Client: How does a nanobody grip a surface where greasy side chains, charges of both signs and polar backbone lie close together? That is my problem with a DUF3024 domain-containing protein from Actinomyces.

The target, possibly a single domain, is: MALPEAEVATIRRWCEELAPAREQGRLRLELATANTHATIFQVEPLPDGRPWRRPLARLRYIKYARMWSLYWVDRRGHFHEHRLPPVADVQVLLDHLASQEDPAFCH

My starting nanobody is: QVQLQESGGGLVQAGGSLRLSCAVSGITISKYYMYWYRQAPGKQRELVAIISPNGNIDYADSAKGRFTISRDNTKNTVYLQMDNLKPEDTAVYYCNARNNFERYWGQGTQVTVSS

A model of the two together, with the target as the first chain:
Amino acid sequence: MALPEAEVATIRRWCEELAPAREQGRLRLELATANTHATIFQVEPLPDGRPWRRPLARLRYIKYARMWSLYWVDRRGHFHEHRLPPVADVQVLLDHLASQEDPAFCH
Amino acid sequence: QVQLQESGGGLVQAGGSLRLSCAVSGITISKYYMYWYRQAPGKQRELVAIISPNGNIDYADSAKGRFTISRDNTKNTVYLQMDNLKPEDTAVYYCNARNNFERYWGQGTQVTVSS
């Protein structure tokens, strides 16, 4: 069972095109997909140059409803469903993440 | 140009107190998650405390009850009050600012706790 390709492309483009105000300090975002979800990772180099990937959020696709739900990750790496209800347009959840107003994504 | 400048470290006897400051320029700290991390020689950098943009605070288990993170948004400065210091608190302490798309590190300030 595959995620809807057009919406995955939207998520991937969001990760690639989101530019911070400054190149100094910029985190890179990477997307990892599985059968039922897409996970957005923050990536930064460790002091030895190897990348360190930290999950930022997970978007889970509910195929029967054609909707997306949002998950946050705790300090132990476990994902929890966010209080926002599932939405048909994944961009709504991406806009929520971009607002940076939600402390659930603080880790 | 973003800069995070830690200060207030030094040598202190066990049981003593220190107050660390992180003066920030180039960003507004109330829009960022502000962190204190520490790193002892030969160990990995570990989280100490977090203050969120909304003012929510969290601590690592090792810091609870002894350390207090705070901020002064008018001075664009974050603090770490460290009480009842122990030799195992000896480390370089780093200030960090982060949001979903950026992170910035300070250069660190040394804290040494003698027995």

Consultant: It has to cover the greasy parts without leaving polar groups buried and unpaired. The structures and binding effects I describe are inferred by computation, not observed. Numbering runs sequentially along each chain, without an antibody scheme, and each step is compared with the parent, the best design so far.

Client: Is complex formation predicted to be favoured or disfavoured by Y33D?

Consultant: Favoured. The starting nanobody has no reliable placement on the target. With Asp33 in CDR1 it gains one, resting against the target's Cys106 and hydrogen bonding to the backbone of its His107. A short polar side chain may suit this end of the target chain better than a bulky ring. This becomes the parent.

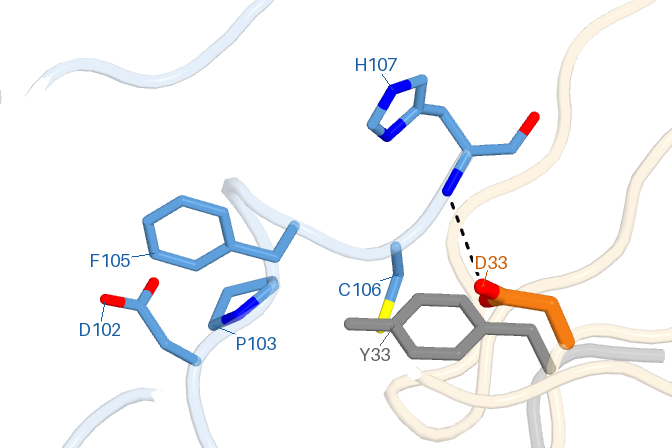
Y33D near the target's Cys106 and His107, with the old side chain gray, the new one orange and target residues blue. Only one of the repeated predictions is pictured each time, with dashes for its possible hydrogen bonds; the discussion ignores those that don't recur across predictions.

Client: Is the R103S variant expected to bind less or more avidly than that parent?

Consultant: More avidly, as modelled. In CDR3, Ser103 keeps arginine's backbone hydrogen bond to the target's Gly25 and its contact with Leu27, while the salt bridge to the target's Glu44 becomes a hydrogen bond. The binder's Trp105 now meets the target's Trp52, though some contacts go, including Asp33's bond to the target's His107. The smaller residue perhaps lets the loop seat better. We keep it.

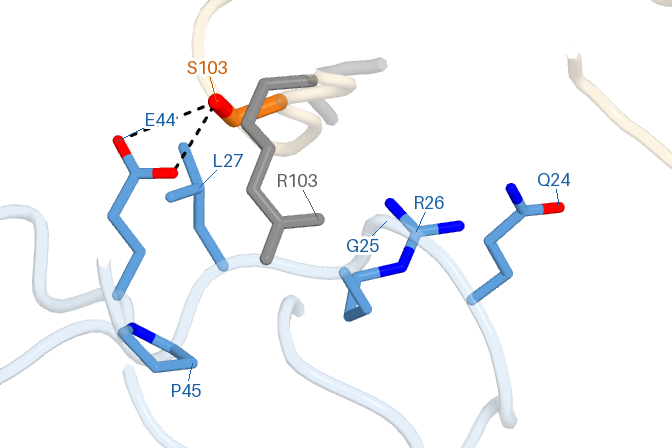
R103S with the target's Gly25, Leu27 and Glu44.

Client: Before I order D33F+R98I, is it predicted to hurt binding?

Consultant: Yes, severely, and no dependable complex emerges. The binder's Asp33 touched the target's Cys106, and its Arg98, in CDR3, made a hydrogen bond to the target's Gln42 and a salt bridge to Glu44. Both become hydrophobic at once, so I cannot divide the blame.

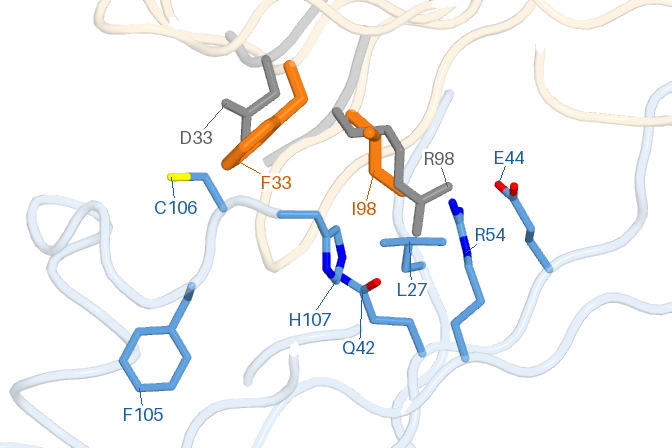
D33F+R98I with the target's Gln42, Glu44, Cys106 and His107.

Client: Do the predictions favour or disfavour Y35L+I50V+F101V+Y104I?

Consultant: They strongly disfavour it, leaving the placement uncertain. Three binder rings disappear: Tyr35 from the target's His107, Tyr104 from its Gln24 and Gly25, and Phe101 from a largely hydrophobic pocket of Trp14, Leu18, Leu29, Ala98 and Gln100. The binder's Ile50 only grazed the target, so the rings are likelier suspects.

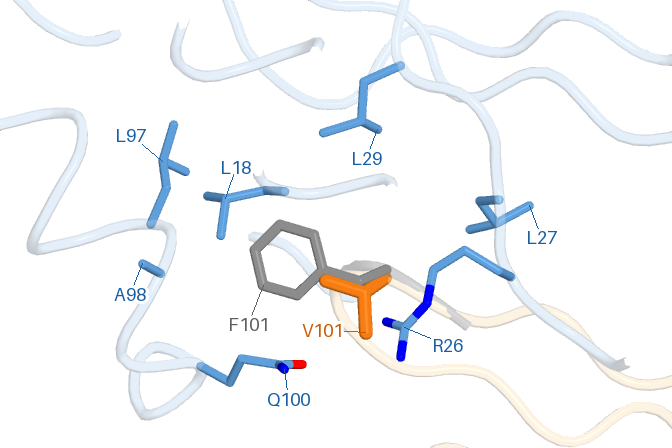
F101V, with the variant overlaid on the parent's pose, near the target's Leu18, Leu29 and Ala98.

Client: Should Y59D+N99W bind less or more avidly?

Consultant: Less avidly, by prediction. The binder's Tyr59, in CDR2, hydrogen bonded through its backbone to the target's Arg75, and its Asn99, in CDR3, bonded to the target's Gln42 and Gln100. Neither replacement holds a lasting contact. The binder's Asn100 also loses its hold, suggesting that tryptophan displaces this stretch of loop.

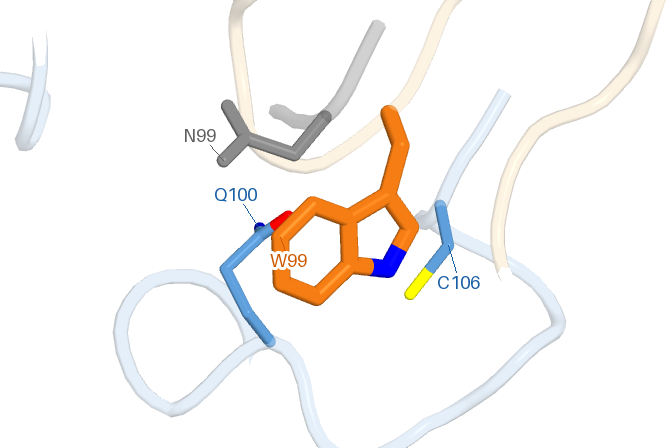
N99W beside the target's Gln100 and Cys106.

Client: Would F101V alone be expected to hurt?

Consultant: Yes, predicted binding suffers. Val101 retains the backbone hydrogen bond to the target's Leu27 but gives up all of phenylalanine's packing, including that against the target's Trp14, Leu18 and Leu29. Valine is greasy too, but apparently too short to reach the pocket walls.

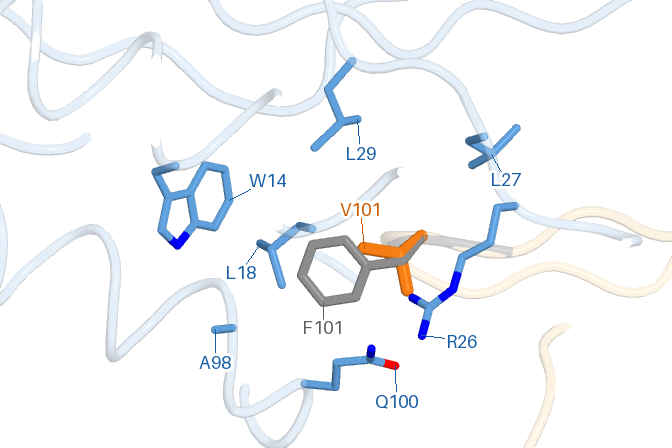
F101V among the target's Trp14, Leu18, Leu27 and Leu29.

Client: Does S52A+E102F favour or disfavour the modelled complex?

Consultant: It favours it. Binder position 52, in CDR2, has no persistent contact either way. In CDR3, Glu102 merely brushed the target's Gly25 to Leu27, whereas Phe102 lies against its Glu23, Gly25 and Arg26. The binder's Asp58 also comes against the target's Arg75. The ring's broader contact is a plausible cause, though it is not isolated. Both substitutions carry forward.

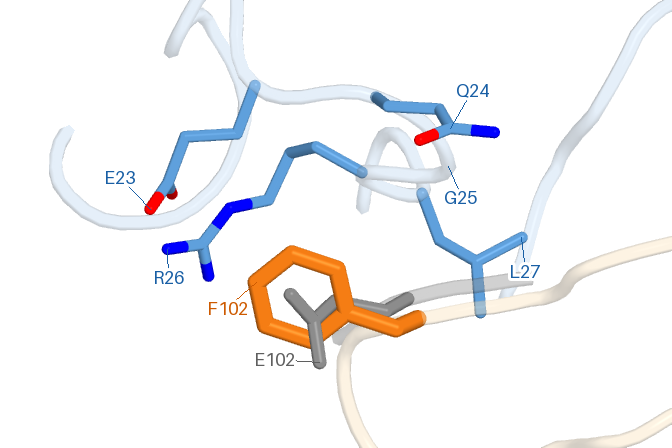
E102F along the target's loop from Glu23 to Leu27.

Client: Is N54S+R98T+F101W+F102I predicted to bind less or more avidly than the new parent?

Consultant: Far less avidly, with no trustworthy arrangement. The binder's Asn54 hardly met the target. However, threonine cannot reproduce Arg98's salt bridge to the target's Glu44, tryptophan may overfill Phe101's pocket, and isoleucine removes the ring lying on the target's Arg26. Any of these could contribute.

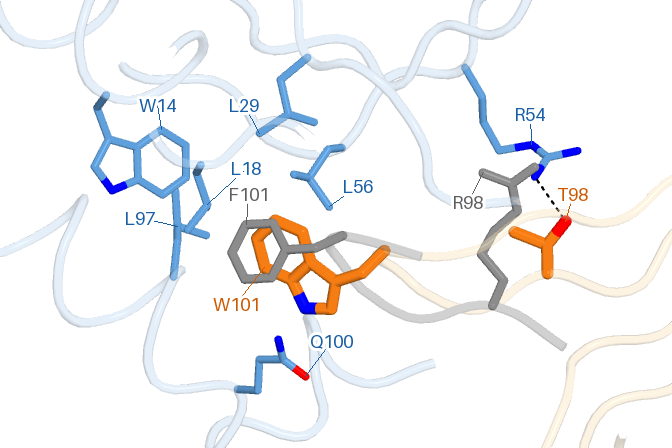
R98T+F101W with the target's Trp14, Leu18, Leu29 and Arg54.

Client: Before D33R+N100E goes on the order sheet, does it look harmful?

Consultant: Yes, computed binding weakens. Arg33 keeps contact with the target's Cys106, bonds to its backbone and reaches His107. In CDR3, Glu100 still touches the target's Leu56 and Gln100 and adds Phe105, but loses asparagine's hydrogen bond to the backbone of the target's Leu97. Glutamate has no side-chain donor for that bond, a cost the added contacts may not repay.

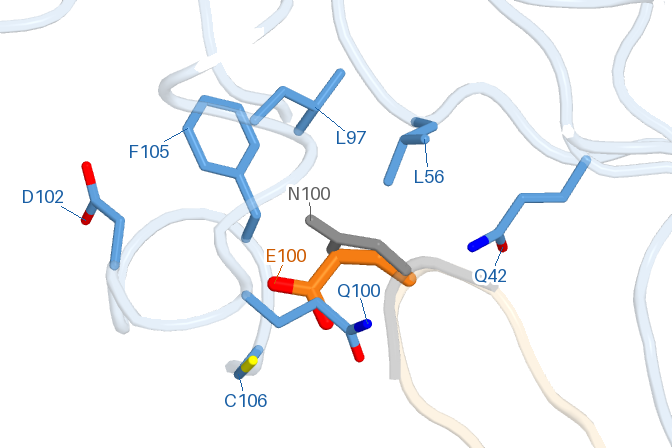
N100E with the target's Leu56, Leu97, Gln100 and Phe105.

Client: Is association predicted to be favoured by F101Y+S103L?

Consultant: No, it is heavily disfavoured, and the nanobody finds no settled position. Tyr101 would bring a hydroxyl into the target's greasy pocket, while Leu103 cannot make serine's hydrogen bond to the target's Glu44. Either mismatch could be responsible.

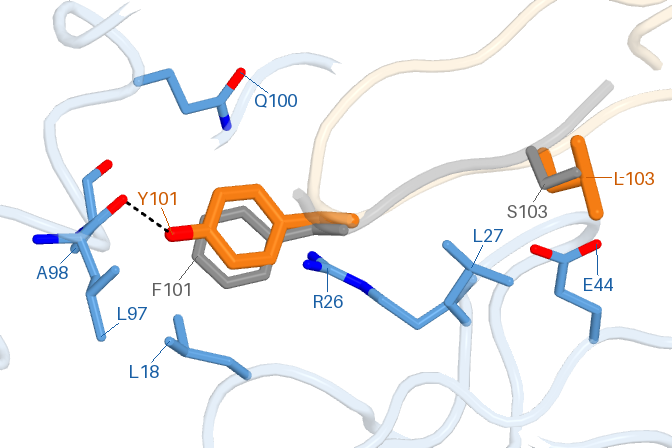
F101Y+S103L near the target's Leu18, Leu27 and Glu44.

Client: And D33E+D58I+N99V+Y104L, less or more avid in the model?

Consultant: Much less, without a credible complex. The side chains replaced supplied the binder's contact with the target's Cys106, a salt bridge to its Arg75, a hydrogen bond to its Gln100, and a ring over its Gln24 and Gly25. With losses possible across the interface, no single one can be blamed.

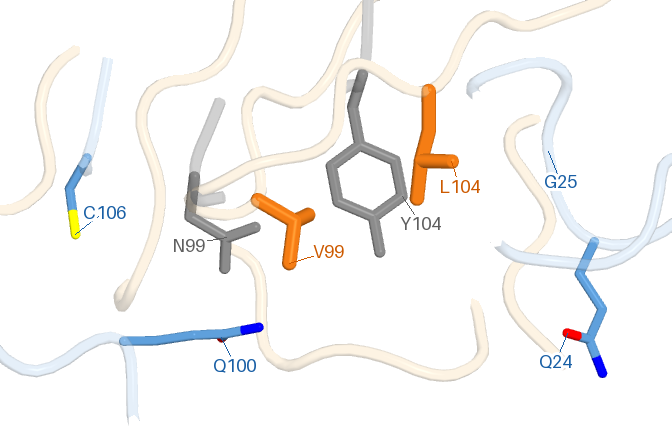
N99V+Y104L with the target's Gln24, Gly25 and Gln100.

Client: Would ordering F101L+Y104V cost me predicted binding?

Consultant: Yes, a great deal. Leu101 keeps the backbone bond to the target's Leu27, but of the pocket residues it reaches only Leu18. Val104 just skims the target's Gln24 and Gly25, and the binder's Phe102 loses the target's Glu23 and Arg26. These smaller aliphatic groups seem unable to cover what the rings did.

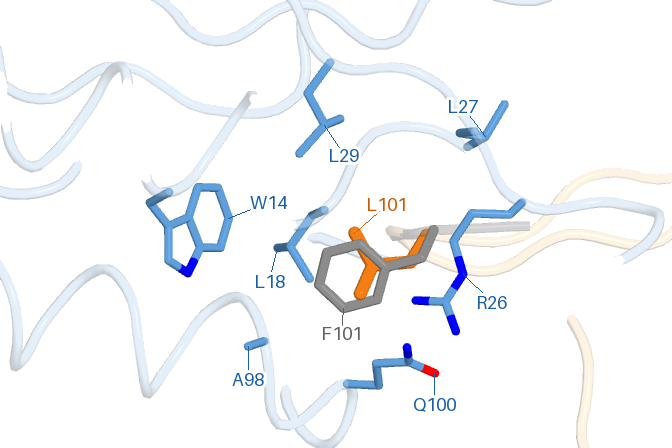
F101L among the target's Trp14, Leu18, Leu29 and Ala98.

Client: Does S103I favour or disfavour the complex, as computed?

Consultant: It disfavours it. Ile103 preserves the contacts with the target's Gly25 and Leu27 but cannot hydrogen bond to its Glu44, and the binder's Trp105 leaves the target's Trp52. New CDR1 contacts with the target's His107 do not compensate. Since serine also beat arginine, the position seems to want something both small and polar.

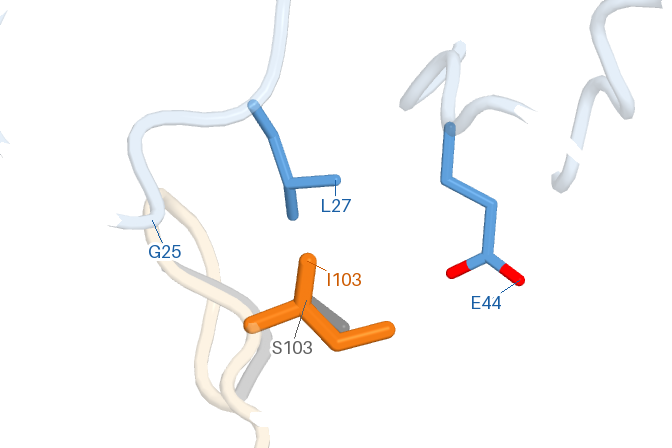
S103I with the target's Gly25, Leu27 and Glu44.

Client: Should I expect D58T+N99H+F101Y+S103P to bind less or more avidly?

Consultant: Far less avidly, and the predicted placement is unreliable. Thr58 lacks the charge that paired with the target's Arg75, His99 alters a partner of the target's Gln100, and Tyr101 again adds a hydroxyl to the pocket. Pro103 has neither a backbone NH nor serine's hydroxyl, beside the target's Gly25 and Glu44. Their effects cannot be separated.

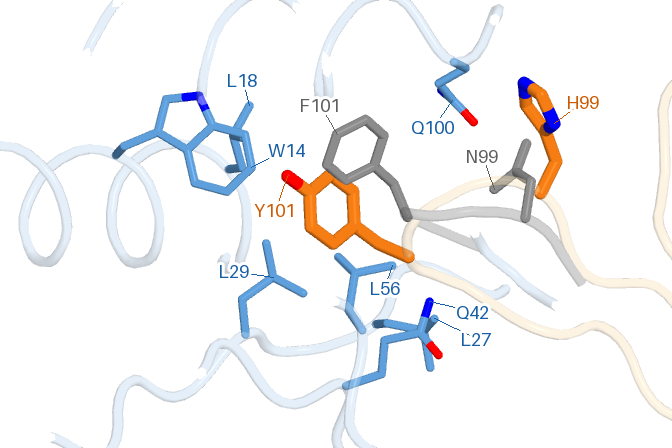
N99H+F101Y, with the variant overlaid on the parent's pose, near the target's Leu18, Gln42 and Gln100.

Client: Before I list R98I by itself, is it predicted to hurt?

Consultant: Yes, modelled binding drops. The binder's Arg98 bonded to the target's Gln42, paired with its Glu44 and lay against its Trp52 and Arg54. Ile98 exchanges all that for a contact with the target's Leu27. Arginine's reach and polar bonds apparently outweigh any repulsion from the target's Arg54.

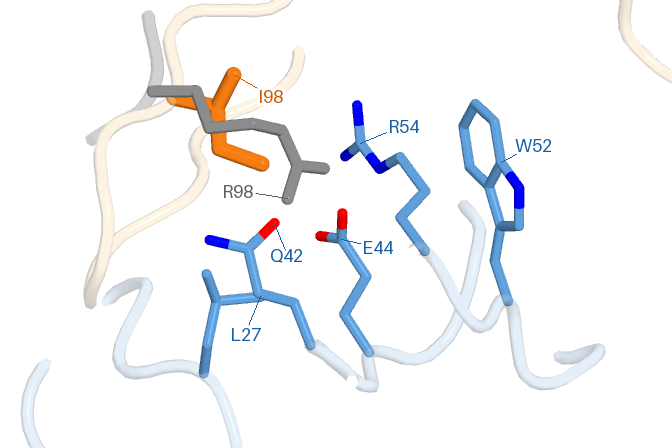
R98I with the target's Leu27, Gln42, Glu44, Trp52 and Arg54.

Client: Is D33N+N100S+F102S+S103D favoured or disfavoured in the predictions?

Consultant: Strongly disfavoured, with no convincing fit. Asn33 removes a charge beside the target's Cys106. The serines shrink side chains that covered the target's Leu56 and Arg26, and Asp103 would put a negative charge next to its Glu44. Lost packing and repulsion are both plausible causes.

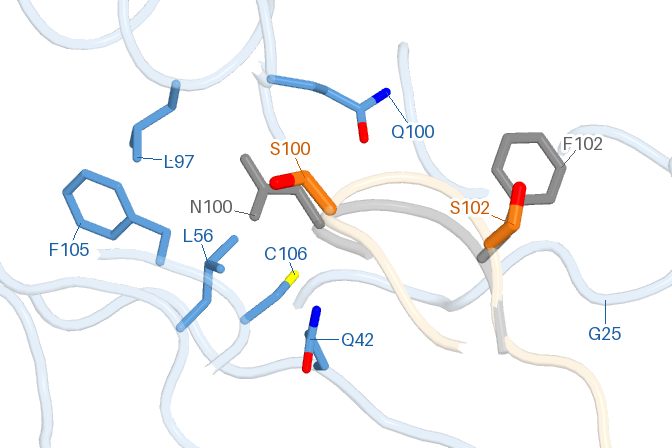
N100S+F102S, with the variant overlaid on the parent's pose, near the target's Gly25, Leu56 and Leu97.

Client: Is N100E alone expected to bind less or more avidly?

Consultant: Less avidly, as computed. Glu100 keeps the backbone bond to the target's Gln42 and the contacts with its Leu56 and Gln100, but again loses the bond to its Leu97. So this substitution is costly even without D33R, probably because a carboxylate sits poorly beside leucines and a backbone carbonyl.

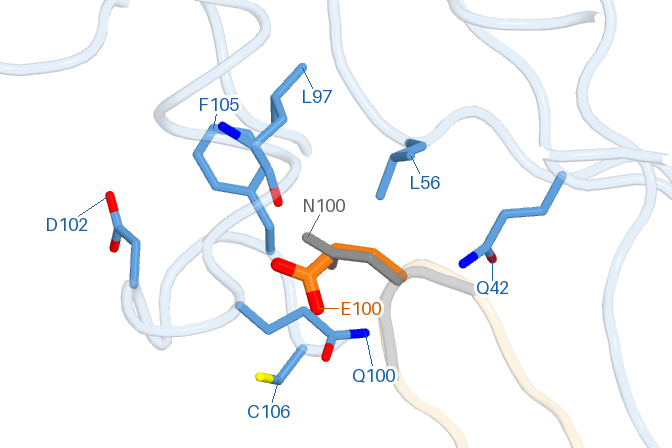
N100E with the target's Gln42, Leu56, Leu97 and Gln100.

Client: Before I order Y35S+I50Y+N100I+F102D, is it predicted to hurt?

Consultant: No, predicted binding improves. Ile100 also lacks the bond to the target's Leu97, but nestles against that residue and Leu56, with backbone bonds to the target's Gln42 and Gln100. That suggests packing can replace the bond. Asp102 trades ring contacts for a salt bridge to the target's Arg26, which the binder's Phe101 now engages too. Ser35 gives up tyrosine's bonds to the target's Arg54 and Cys106, while Tyr50, in CDR2, meets the target's His107 where isoleucine met Arg75. The credit belongs to the set, which becomes the parent.

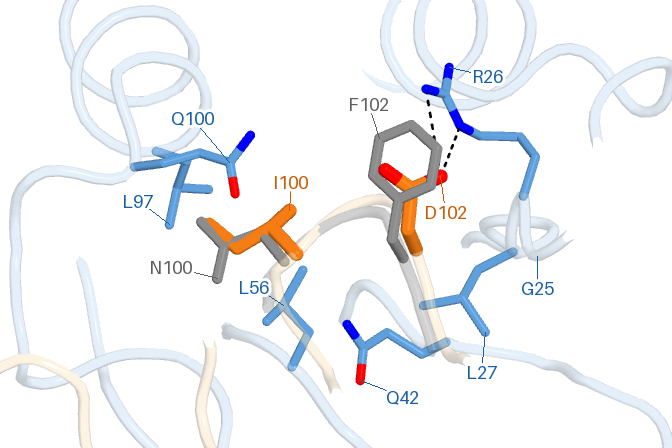
N100I+F102D with the target's Arg26, Gln42, Leu56 and Leu97.

Client: Does the reversal Y50I favour or disfavour the predicted complex?

Consultant: It disfavours it, so tyrosine contributes in this parent. The contacts do not explain why: both side chains touch the target's His107, and the only other change separates the binder's Lys64 from the target's like-charged Arg75. Tyr50 stays.

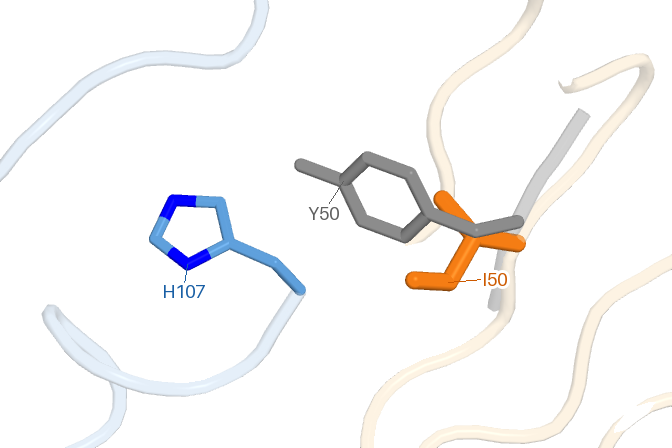
Y50I beside the target's His107.

Client: Which design comes out best overall?

Consultant: Relative to the start, it carries Y33D+Y35S+I50Y+S52A+N100I+E102D+R103S. It is predicted to bind far better, with moderate confidence in the interface.

Its sequence is: QVQLQESGGGLVQAGGSLRLSCAVSGITISKYDMSWYRQAPGKQRELVAYIAPNGNIDYADSAKGRFTISRDNTKNTVYLQMDNLKPEDTAVYYCNARNIFDSYWGQGTQVTVSS

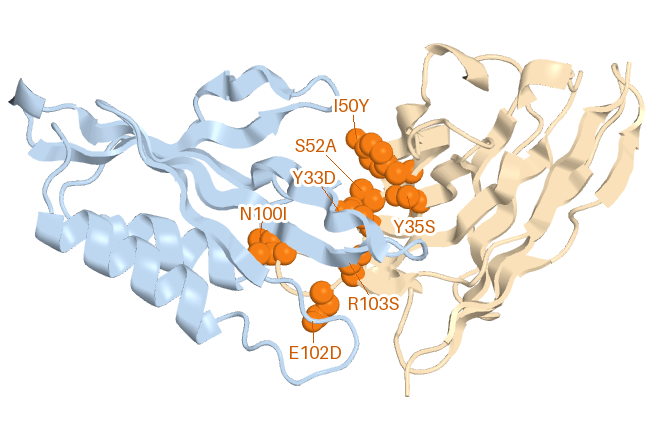
The final complex, with the target pale blue, the binder pale orange and side chains that differ from the start as orange spheres.

Client: What does this target want from a binder?

Consultant: The predictions favour a CDR3 that hydrogen bonds through its backbone to the target's Gly25, Leu27 and Gln42, with side chains matched to each patch. The binder's Phe101 fills the pocket by the target's Trp14, Leu18 and Leu29. Its Arg98 and small, polar Ser103 both engage the target's Glu44. Single substitutions support all three.

With less direct evidence, they favour these binder residues: hydrophobic Ile100 against the target's Leu56 and Leu97, polar Asn99 at its Gln100, and aromatic Tyr104 over its Gln24 and Gly25. At binder position 102, both phenylalanine and aspartate feature in improved designs, meeting the target's Arg26 in different ways. Outside CDR3, the binder's Asp33 and Tyr50 hold the target's His107, and its Asp58 pairs with the target's Arg75.

On the binder, the predictions argue against smaller aliphatic residues at 101, glutamate at 100, and hydrophobic replacements at 98 or 103. Tyrosine and tryptophan at 101 appear only in poorly performing combinations, so they are suspect but unproven on their own.